The target is bovine nuclear factor of activated T-cells, cytoplasmic 1 (NFATC1).

Target sequence: PSLPALDWQLPSHSGPYELRIEVQPKSHHRAHYETEGSRGAVKASAGGHPSVQLHGYVESEPLTLQLFIGTADDRLLRPHAFYQVHRITGKTVSTASHEAVVCSTKVLEIPLLPENNMRATIDCAGILKLRNSDIELRKGETDIGRKNTRVRLVFRVHIPQPNGRTLSLQVASNPIECSQRSA

Starting antibody Fv, numbered sequentially along each chain: VH: QVQLQESGPGLVKPSETLSLTCTVSGGSISSYYVHWVRQAPGKGLEWLGVIYYSGSTDYNTPFTSRLTISVDTSKNQFSLKLSSVTAADTAVYYCARGYRYDWTGYFDYWGQGTLVTVSS VL: EIVLTQSPDFQSVTPKEKVTITCRASQSIGSSIHWYQQKPDQSPKLLIKYASQSFSGIPSRFSGSGSGTDFTLTINSLEAEDAATYYCHQSSSLPYTFGQGTKLEIK

Predicted complex (target, then binder):
């Protein structure tokens, strides 16, 4: 069976499992355009990086944590029209990641490892501002420009079940302001 | 009716800082972004950067370490400072405006331009 | 960085002729292209915005067309005062870039 679409609303807990953001991102992260140098990975307030943990998982198989950039101001959580996740690599990045594209949305795939208690440090993710020509707007959207600059980090995990079905969980971060504004 | 007017020294020595002012008259600055564009003698146009009404900026990549664009809303003035200049920075410098809600935008009004020569 | 390539670089034209100037983008920019006229010792002047939308006060002989990567500015009965250099400008992504210019002269 196929995985839920990225705009499908999913719970953060079900049965014994809970996907939780243990360390939230800072409330501000200046995004970069594709033609600029990266602004680095999203950070936490006291230094360091956000972290995400799956609780209640007792099996020995690793799982994949998905990360994409979602809306902050919409009633429903969905992929953001103007921002995409950007993969950060280099000697200061300890967390492995892969990029994938799901229905025009960039998604990072990050390991959740039992030996790390199913916890990942998100030091591998930046935020890219899309060019106007690459933007697909939903019907009725007019959010081009400065007004739609708040995002959330959206994390998903898909847990195989004994019956062959997949249990999917989602959690979104506190909002992140991506404009150049100070304070 | 809207006018943009660049001003500043026409001659700057190498390694010094080029400093220009753009004064906007005949309209409110709250609806517009101000861009800086330059044109070397006999050459084409080169976008330098933009300042938004909020004071936020974006700069063209080669200039990120040398360029500062700022605004004084009480005087309807925008400023450009370009440090560590060389002869390659000799150009006519323009300020130009775009609409606030079209941040991808075109430049509907341009100043007259001011020539800055970098020479010892 | 998006490169805009204009053609021709130079054209000598007779009044009343139809003139076509092209601009090709190195990648798709939708309709985020704008055309400017620059006469000697003057600042650029906006003619066409978003590929085909005439700016206020611009004579109807100027028109634009295209989308994606290929764009055209047309002057549909050239007048003597149209002798100038013409630039295309993309605003799809930063940094904004301009074409190298097309100079029109009157025969």
């Amino acid at each position: 069976p196929s995985l839920p679409a990225l705009d499908w609303q999913l719970p953060s807990h079900s049965g014994p499992y809970e996907l939780r953001i243990e360390v939230q991102p800072k409330s501000h992260h200046r995004a970069h355009y594709e033609t600029e140098g990266s602004r680095g990975a999203v950070k936490a307030s006291a230094g360091g990086h956000p972290s995400v943990q799956l609780h209640g998982y007792v099996e020995s198989e690793p799982l994949t944590l998905q990360l994409f950039i979602g809306t902050a101001d919409d009633r429903l959580l969905r992929p953001h029209a103007f921002y995409q996740v950007h993969r950060i690599t280099g000697k200061t990045v300890s967390t492995a990641s892969h990029e994938a594209v799901v229905c025009s949305t960039k998604v990072l795939e990050i390991p959740l490892l039992p030996e790390n208690n199913m916890r990942a440090t998100i030091d591998c993710a930046g935020i890219l501002k899309l060019r106007n020509s690459d933007i697909e707007l939903r019907k009725g959207e007019t959010d081009i420009g400065r007004k739609n600059t708040r995002v959330r980090l959206v994390f998903r995990v898909h847990i195989p079940q004994p019956n062959g079905r997949t249990l999917s969980l989602q959690v979104a971060s506190n909002p992140i302001e991506c404009s150049q504004r100070s304070a | 009716q809207v006018q943009l007017q660049e001003s500043g020294p026409g001659l700057v020595k190498p390694s010094e800082t080029l400093s220009l002012t753009c004064t906007v008259s005949g309209g409110s600055i709250s609806s517009y972004y101000v861009h800086w564009v330059r044109q070397a003698p006999g050459k084409g146009l080169e976008w330098l950067g933009v300042i938004y009404y909020s004071g936020s900026t974006d700069y063209n990549t080669p200039f990120t370490s040398r360029l500062t664009i700022s605004v004084d809303t009480s005087k309807n003035q925008f400023s450009l400072k370009l440090s560590s200049v060389t002869a390659a920075d000799t150009a006519v410098y323009y300020c130009a405006r775009g609409y606030r809600y079209d941040w991808t935008g075109y430049f509907d009004y341009w100043g007259q331009g001011t020539l800055v020569t970098v020479s010892s | 960085e998006i490169v805009l390539t204009q053609s021709p670089d130079f054209q000598s034209v007779t009044p009343k002729e139809k003139v076509t100037i092209t601009c090709r983008a190195s990648q798709s920019i939708g309709s985020s292209i704008h055309w400017y006229q620059q006469k000697p010792d003057q600042s650029p002047k906006l003619l066409i915005k978003y590929a085909s939308q005439s700016f206020s006060g611009i004579p109807s002989r100027f028109s634009g067309s295209g989308s994606g990567t290929d764009f055209t500015l047309t002057i549909n009965s050239l007048e003597a005062e149209d002798a100038a250099t013409y630039y295309c400008h993309q605003s799809s992504s930063l940094p904004y870039t301009f074409g190298q210019g097309t100079k029109l002269e009157i025969k």

All structures and changes in binding are computed predictions that have not been checked by experiment.

The first candidate combines VH Tyr52Gln in CDR-H2 with VL Ile29Gln in CDR-L1 and is level by the score with the starting design, which remains the reference. Polar amides replace an aromatic and an aliphatic side chain, but neither antibody can be placed reliably on the target, so there are no contacts to compare.

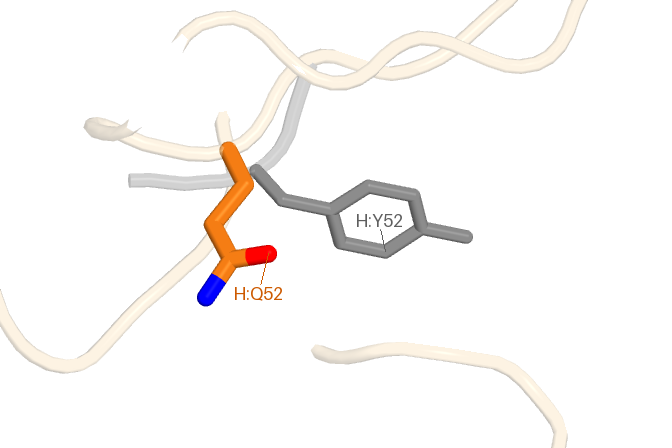
VH Tyr52Gln, with the old binder overlaid on the new pose, the old side chain gray and the new orange; target residues, blue in close-ups, are too distant to appear. The close-ups each come from a single predicted structure, whose polar contacts are dashed; the discussion ignores those that don't recur across predictions.

Pairing VH Tyr33His in CDR-H1 with VH Thr104Ser in CDR-H3 leaves expected affinity just as poor. Both side chains shrink while keeping a hydrogen-bonding group, and the binding mode stays uncertain.

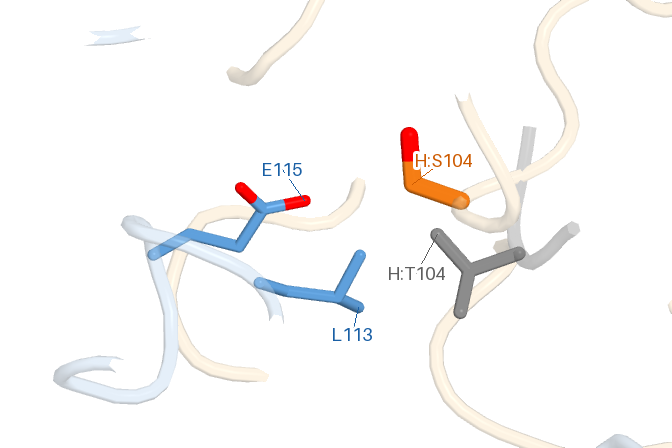
Overlay of VH Thr104Ser near target Leu113 and Glu115.

VH Ser56Asp in CDR-H2, VH Thr61Asp in the framework and VH Thr104Ser together are no better by the score. This more acidic VH finds no dependable orientation, and the reference stands.

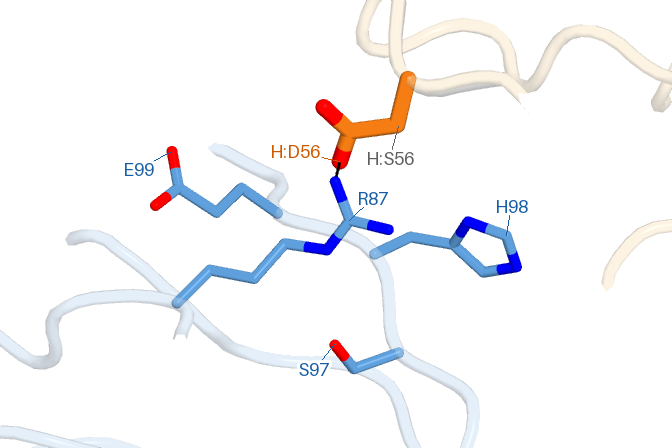
Overlay of VH Ser56Asp beside target Arg87, Ser97, His98 and Glu99.

With VH Val50Tyr and VH Thr104Ser, the next candidate ties with the reference and is set aside. The larger aromatic group in CDR-H2 brings no defined interface.

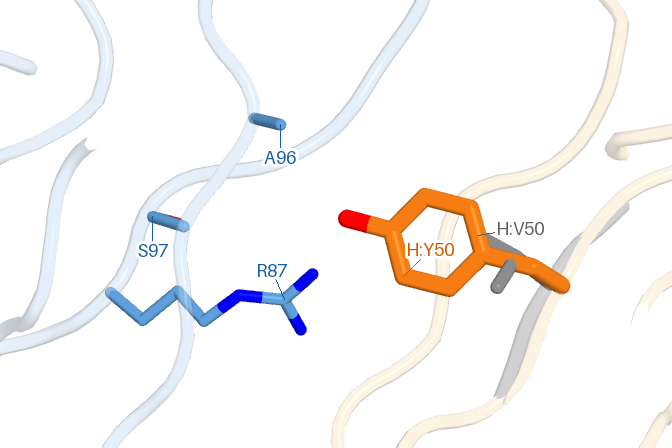
Overlay of VH Val50Tyr with target Arg87, Ala96 and Ser97.

Combining VH Thr104Ser with VL Tyr50Arg in CDR-L2 is equally poor by the score, yet this candidate becomes the reference. Arginine offers a flexible positive charge in place of a ring, but placement is still unreliable, so both swaps are carried forward without an evident benefit.

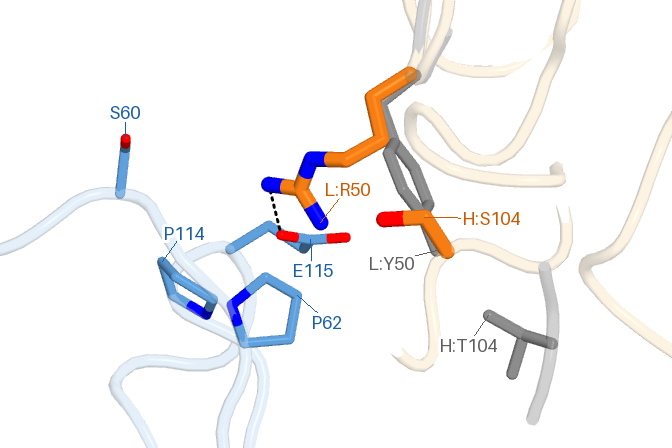
Overlay of VL Tyr50Arg and VH Thr104Ser near target Ser60, Pro62, Pro114 and Glu115.

The reversion VL Arg50Tyr, joined by VL Ser92Trp in CDR-L3, is not expected to alter affinity. The added aromatic surface yields no credible complex, and neither swap is kept.

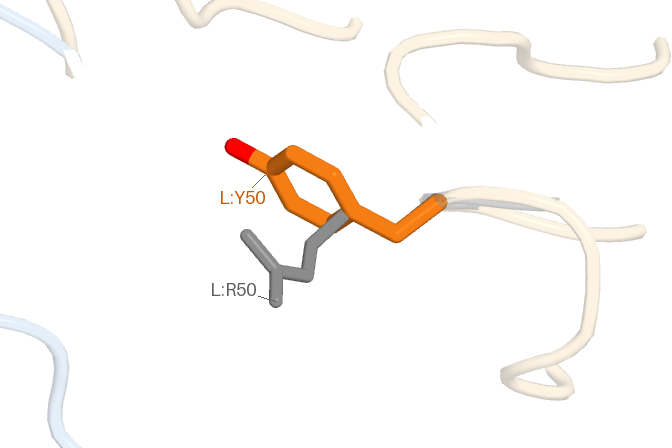
Overlay of VL Arg50Tyr, with no target residue near enough to draw.

VH Tyr53Trp with VL Arg50Tyr likewise makes no difference by the score. The enlarged CDR-H2 ring leaves the orientation unresolved, and the reference is retained.

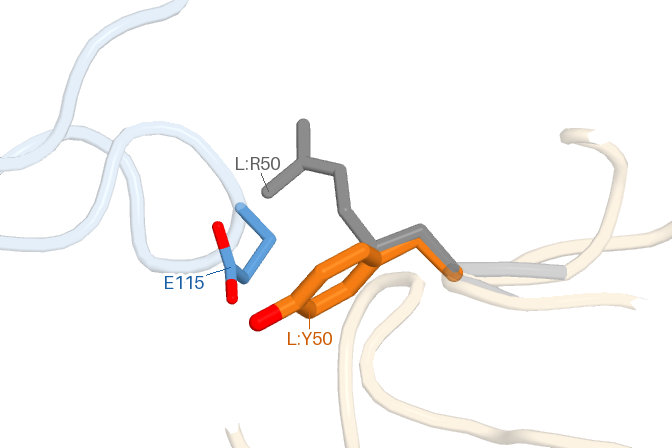
Overlay of VL Arg50Tyr beside target Glu115.

A candidate bearing VL Arg50Tyr and VL Ser91Trp in CDR-L3 is neither superior nor inferior and is dropped. An indole replaces a small hydroxyl group, but the model is too uncertain to assign it a partner.

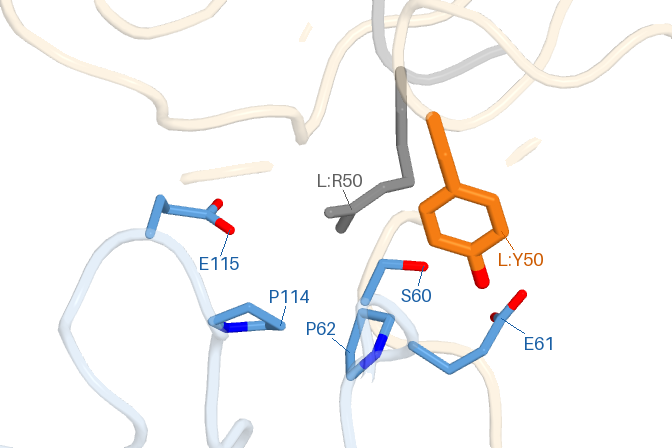
VL Arg50Tyr with target Ser60, Glu61, Pro62, Pro114 and Glu115.

Introducing VH Ser56Asp, VL Gln53Arg in CDR-L2 and VL Ser92Tyr leaves predicted affinity unchanged. The new charges and ring produce no trustworthy contacts, and the reference holds.

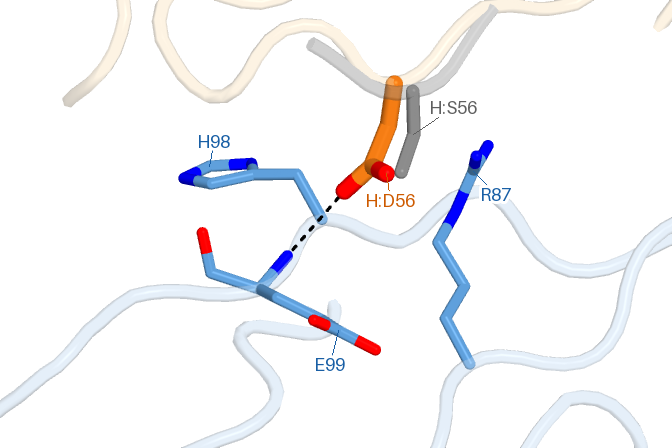
Overlay of VH Ser56Asp near target Arg87, His98 and Glu99.

VH Ser56Asp alone is far superior by the score and becomes the reference. The antibody now adopts a well-defined pose, with the aspartate lying against target strand residues Arg87 and His98 and hydrogen-bonding to the backbone of target Glu99. A carboxylate plausibly suits this site because it can accept a backbone hydrogen bond beside a positive arginine. Its benefit depends on context, however, since the same swap achieves nothing in the earlier combinations. On this same background, VL Gln53Arg, VL Ser92Tyr or the pair apparently cancels it.

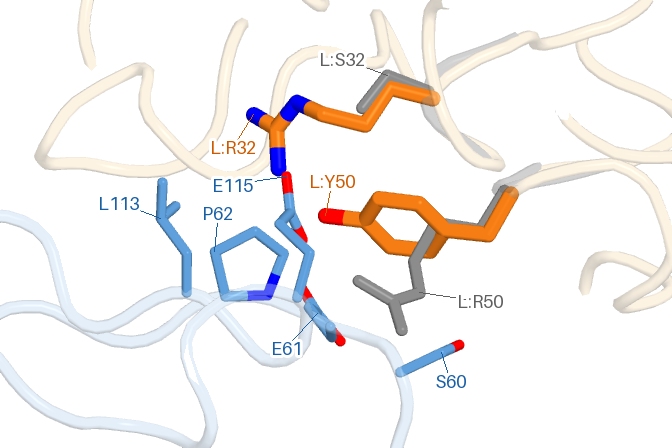
Overlay of VL Arg50Tyr and VL Ser32Arg, from a separate candidate, near target Ser60, Glu61, Pro62, Leu113 and Glu115.

That separate candidate, made just before VH Ser56Asp alone, pairs VL Ser32Arg in CDR-L1 with VL Arg50Tyr and is level by the score with the reference of that stage. Moving the positive charge between loops gives no settled pose, and neither swap is carried forward.

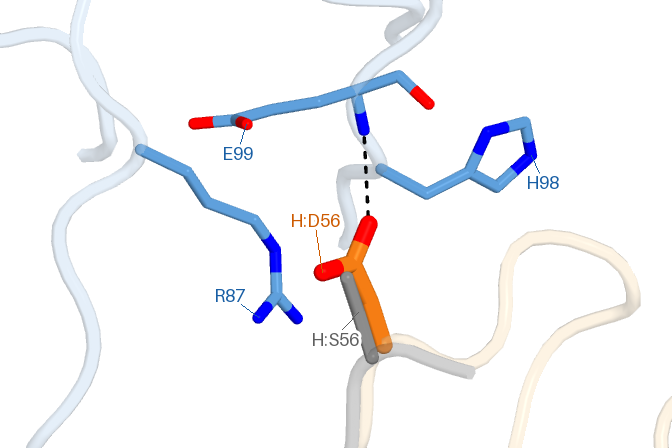
Overlay of VH Ser56Asp with target Arg87, His98 and Glu99.

Applied to the reference carrying VH Asp56, the swaps VH Val50Trp, VH Asp56Ser and VL Arg50Tyr are expected to reduce affinity greatly and are discarded. The defined pose disappears, and with it the aspartate's strand contacts. Also gone is VL Arg50, which in the reference hydrogen-bonds to the target Ser60 backbone, rests against target Pro62 and Glu115, and forms a salt bridge with the latter. VH Val50 has no persistent target contact to lose. Removing the aspartate could account for the collapse, although the other swaps may contribute.

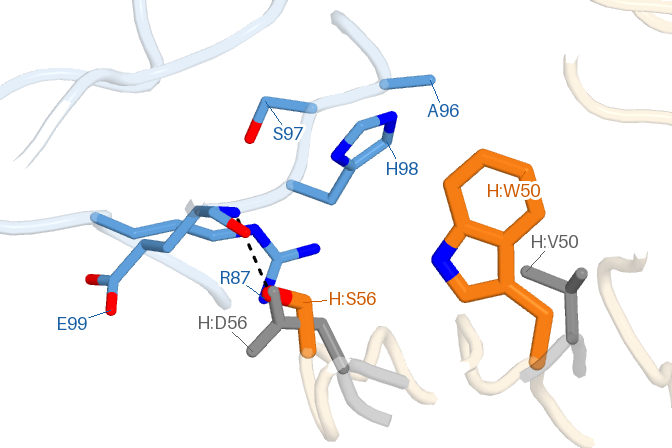
VH Asp56Ser and VH Val50Trp with target Arg87, Ala96, Ser97, His98 and Glu99.

Together, VH Ser104Arg, VL Gln53Lys and VL Ser91Tyr are expected to enhance affinity, and all pass into the reference. VH Ser104 offers only a hydrogen bond to target Glu115, whereas the longer arginine forms a salt bridge with it, lies against target Pro62 and hydrogen-bonds to the target Ser60 backbone. VL Ser91 has no lasting contact, but the tyrosine reaches target Leu113 and Glu115, packing against both and hydrogen-bonding to the glutamate. VL position 53 makes no stable contact before or after.

Nearby, VH Trp103 gains packing against target Ser97, while VL Arg50 gives up its hydrogen bond and salt bridge, so VH Arg104 seems to take over its role. Fuller enclosure of the acidic target loop is a plausible reason for the gain, but no single swap can be credited.

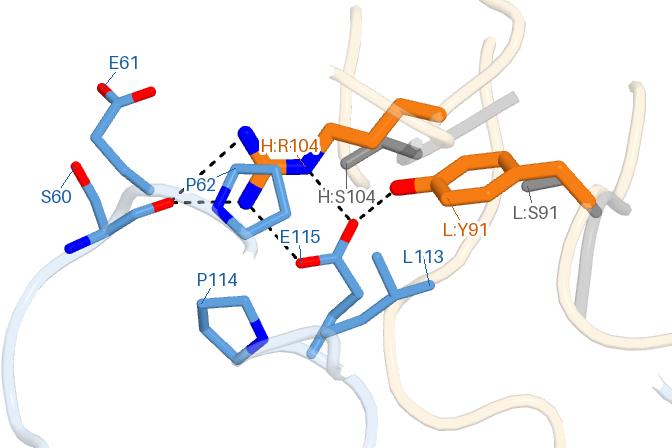
VH Ser104Arg and VL Ser91Tyr among target Ser60, Glu61, Pro62, Leu113, Pro114 and Glu115.

The candidate with VH Asp56Thr and VL Tyr91His is far inferior by the score, leaving the reference in place. Threonine removes a close approach between the negative charges of VH Asp56 and target Glu99, but it only grazes target Arg87 and loses the His98 packing and Glu99 backbone bond. The shorter histidine keeps none of the tyrosine's hold on target Leu113 and Glu115.

The losses extend along CDR-H2: VH Tyr53 parts from target His98 and Glu109, and the VH Thr57 backbone no longer bonds to target Arg87. New packing of VH Trp103 against target Pro62 and VH Arg104 against target Pro114, plus a hydrogen bond from VL Ser32 to target Glu115, evidently fails to compensate. Either swap or both could be responsible.

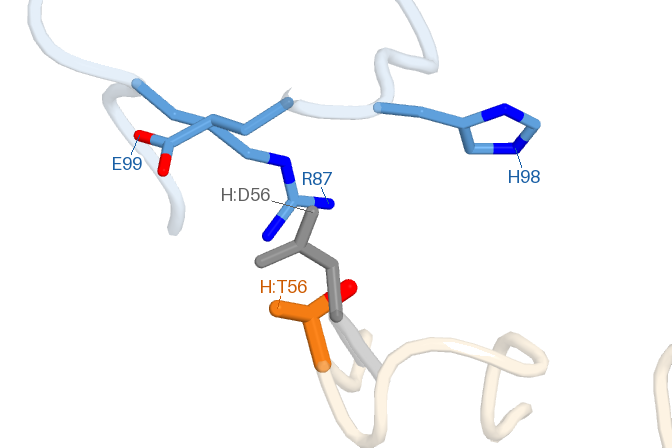
VH Asp56Thr beside target Arg87, His98 and Glu99.

Swapping in VH Tyr101Ser in CDR-H3 and VL Ser32Asn is expected to reduce affinity, and neither is retained. VH Tyr101 only brushes target Pro62 and Thr64, and the serine retains a faint contact with the proline. VL Asn32 trades marginal contacts with target Leu113 and Glu115 for a hydrogen bond to target Asn116. VL Arg50 regains its salt bridge and VL Ser93 meets target Ser94, but VH Trp103 loses packing with target Ser97 and Ile110, as does VL Tyr91 with target Glu115. The lost aromatic packing may outweigh the added polar bonds, though the swaps' effects cannot be separated.

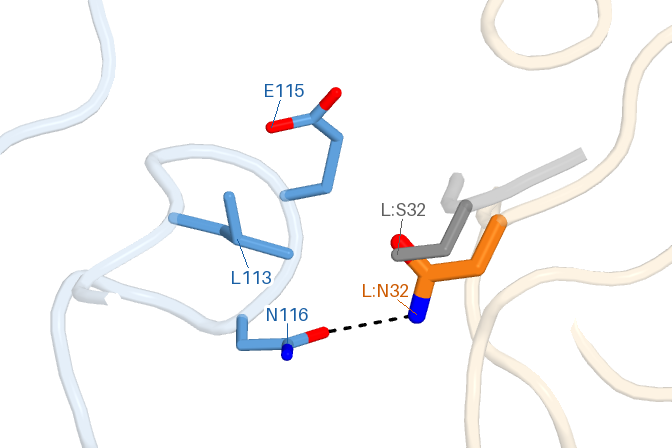
VL Ser32Asn near target Leu113, Glu115 and Asn116.

The best design overall carries VH Ser56Asp and Thr104Arg with VL Tyr50Arg, Gln53Lys and Ser91Tyr. It is far superior to the start by the score and has a confidently modelled interface.

Final sequence: VH: QVQLQESGPGLVKPSETLSLTCTVSGGSISSYYVHWVRQAPGKGLEWLGVIYYSGDTDYNTPFTSRLTISVDTSKNQFSLKLSSVTAADTAVYYCARGYRYDWRGYFDYWGQGTLVTVSS VL: EIVLTQSPDFQSVTPKEKVTITCRASQSIGSSIHWYQQKPDQSPKLLIKRASKSFSGIPSRFSGSGSGTDFTLTINSLEAEDAATYYCHQYSSLPYTFGQGTKLEIK

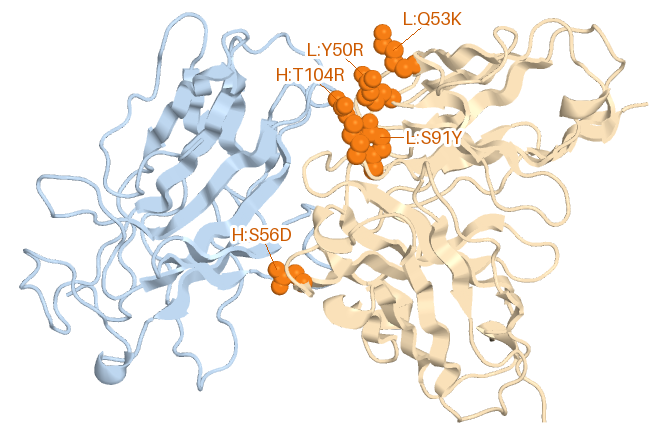
The final complex, with the target pale blue, the binder pale orange and side chains that differ from the start as orange spheres.

Against the target's strands, the predictions favor acidic and aromatic side chains. VH Asp56, the only swap with an isolated benefit, lies against target Arg87, which also forms a salt bridge with VH Asp58. VH Tyr33, Tyr52 and Tyr53 gather around target His98, and VH Trp103 covers target Ala96 to His98 and Glu109 to Pro111.

At the loop bearing target Glu115, they favor a long cation at VH 104 together with a hydrogen-bonding aromatic at VL 91, supported by VL Arg50 and the VL Ser31 backbone. VL Leu94 holds another target loop at Ser94 and Ala96. The predictions disfavor combinations that put a small neutral residue at VH 56, shorten VL Tyr91, or gain peripheral polar bonds at the cost of packing by VH Trp103.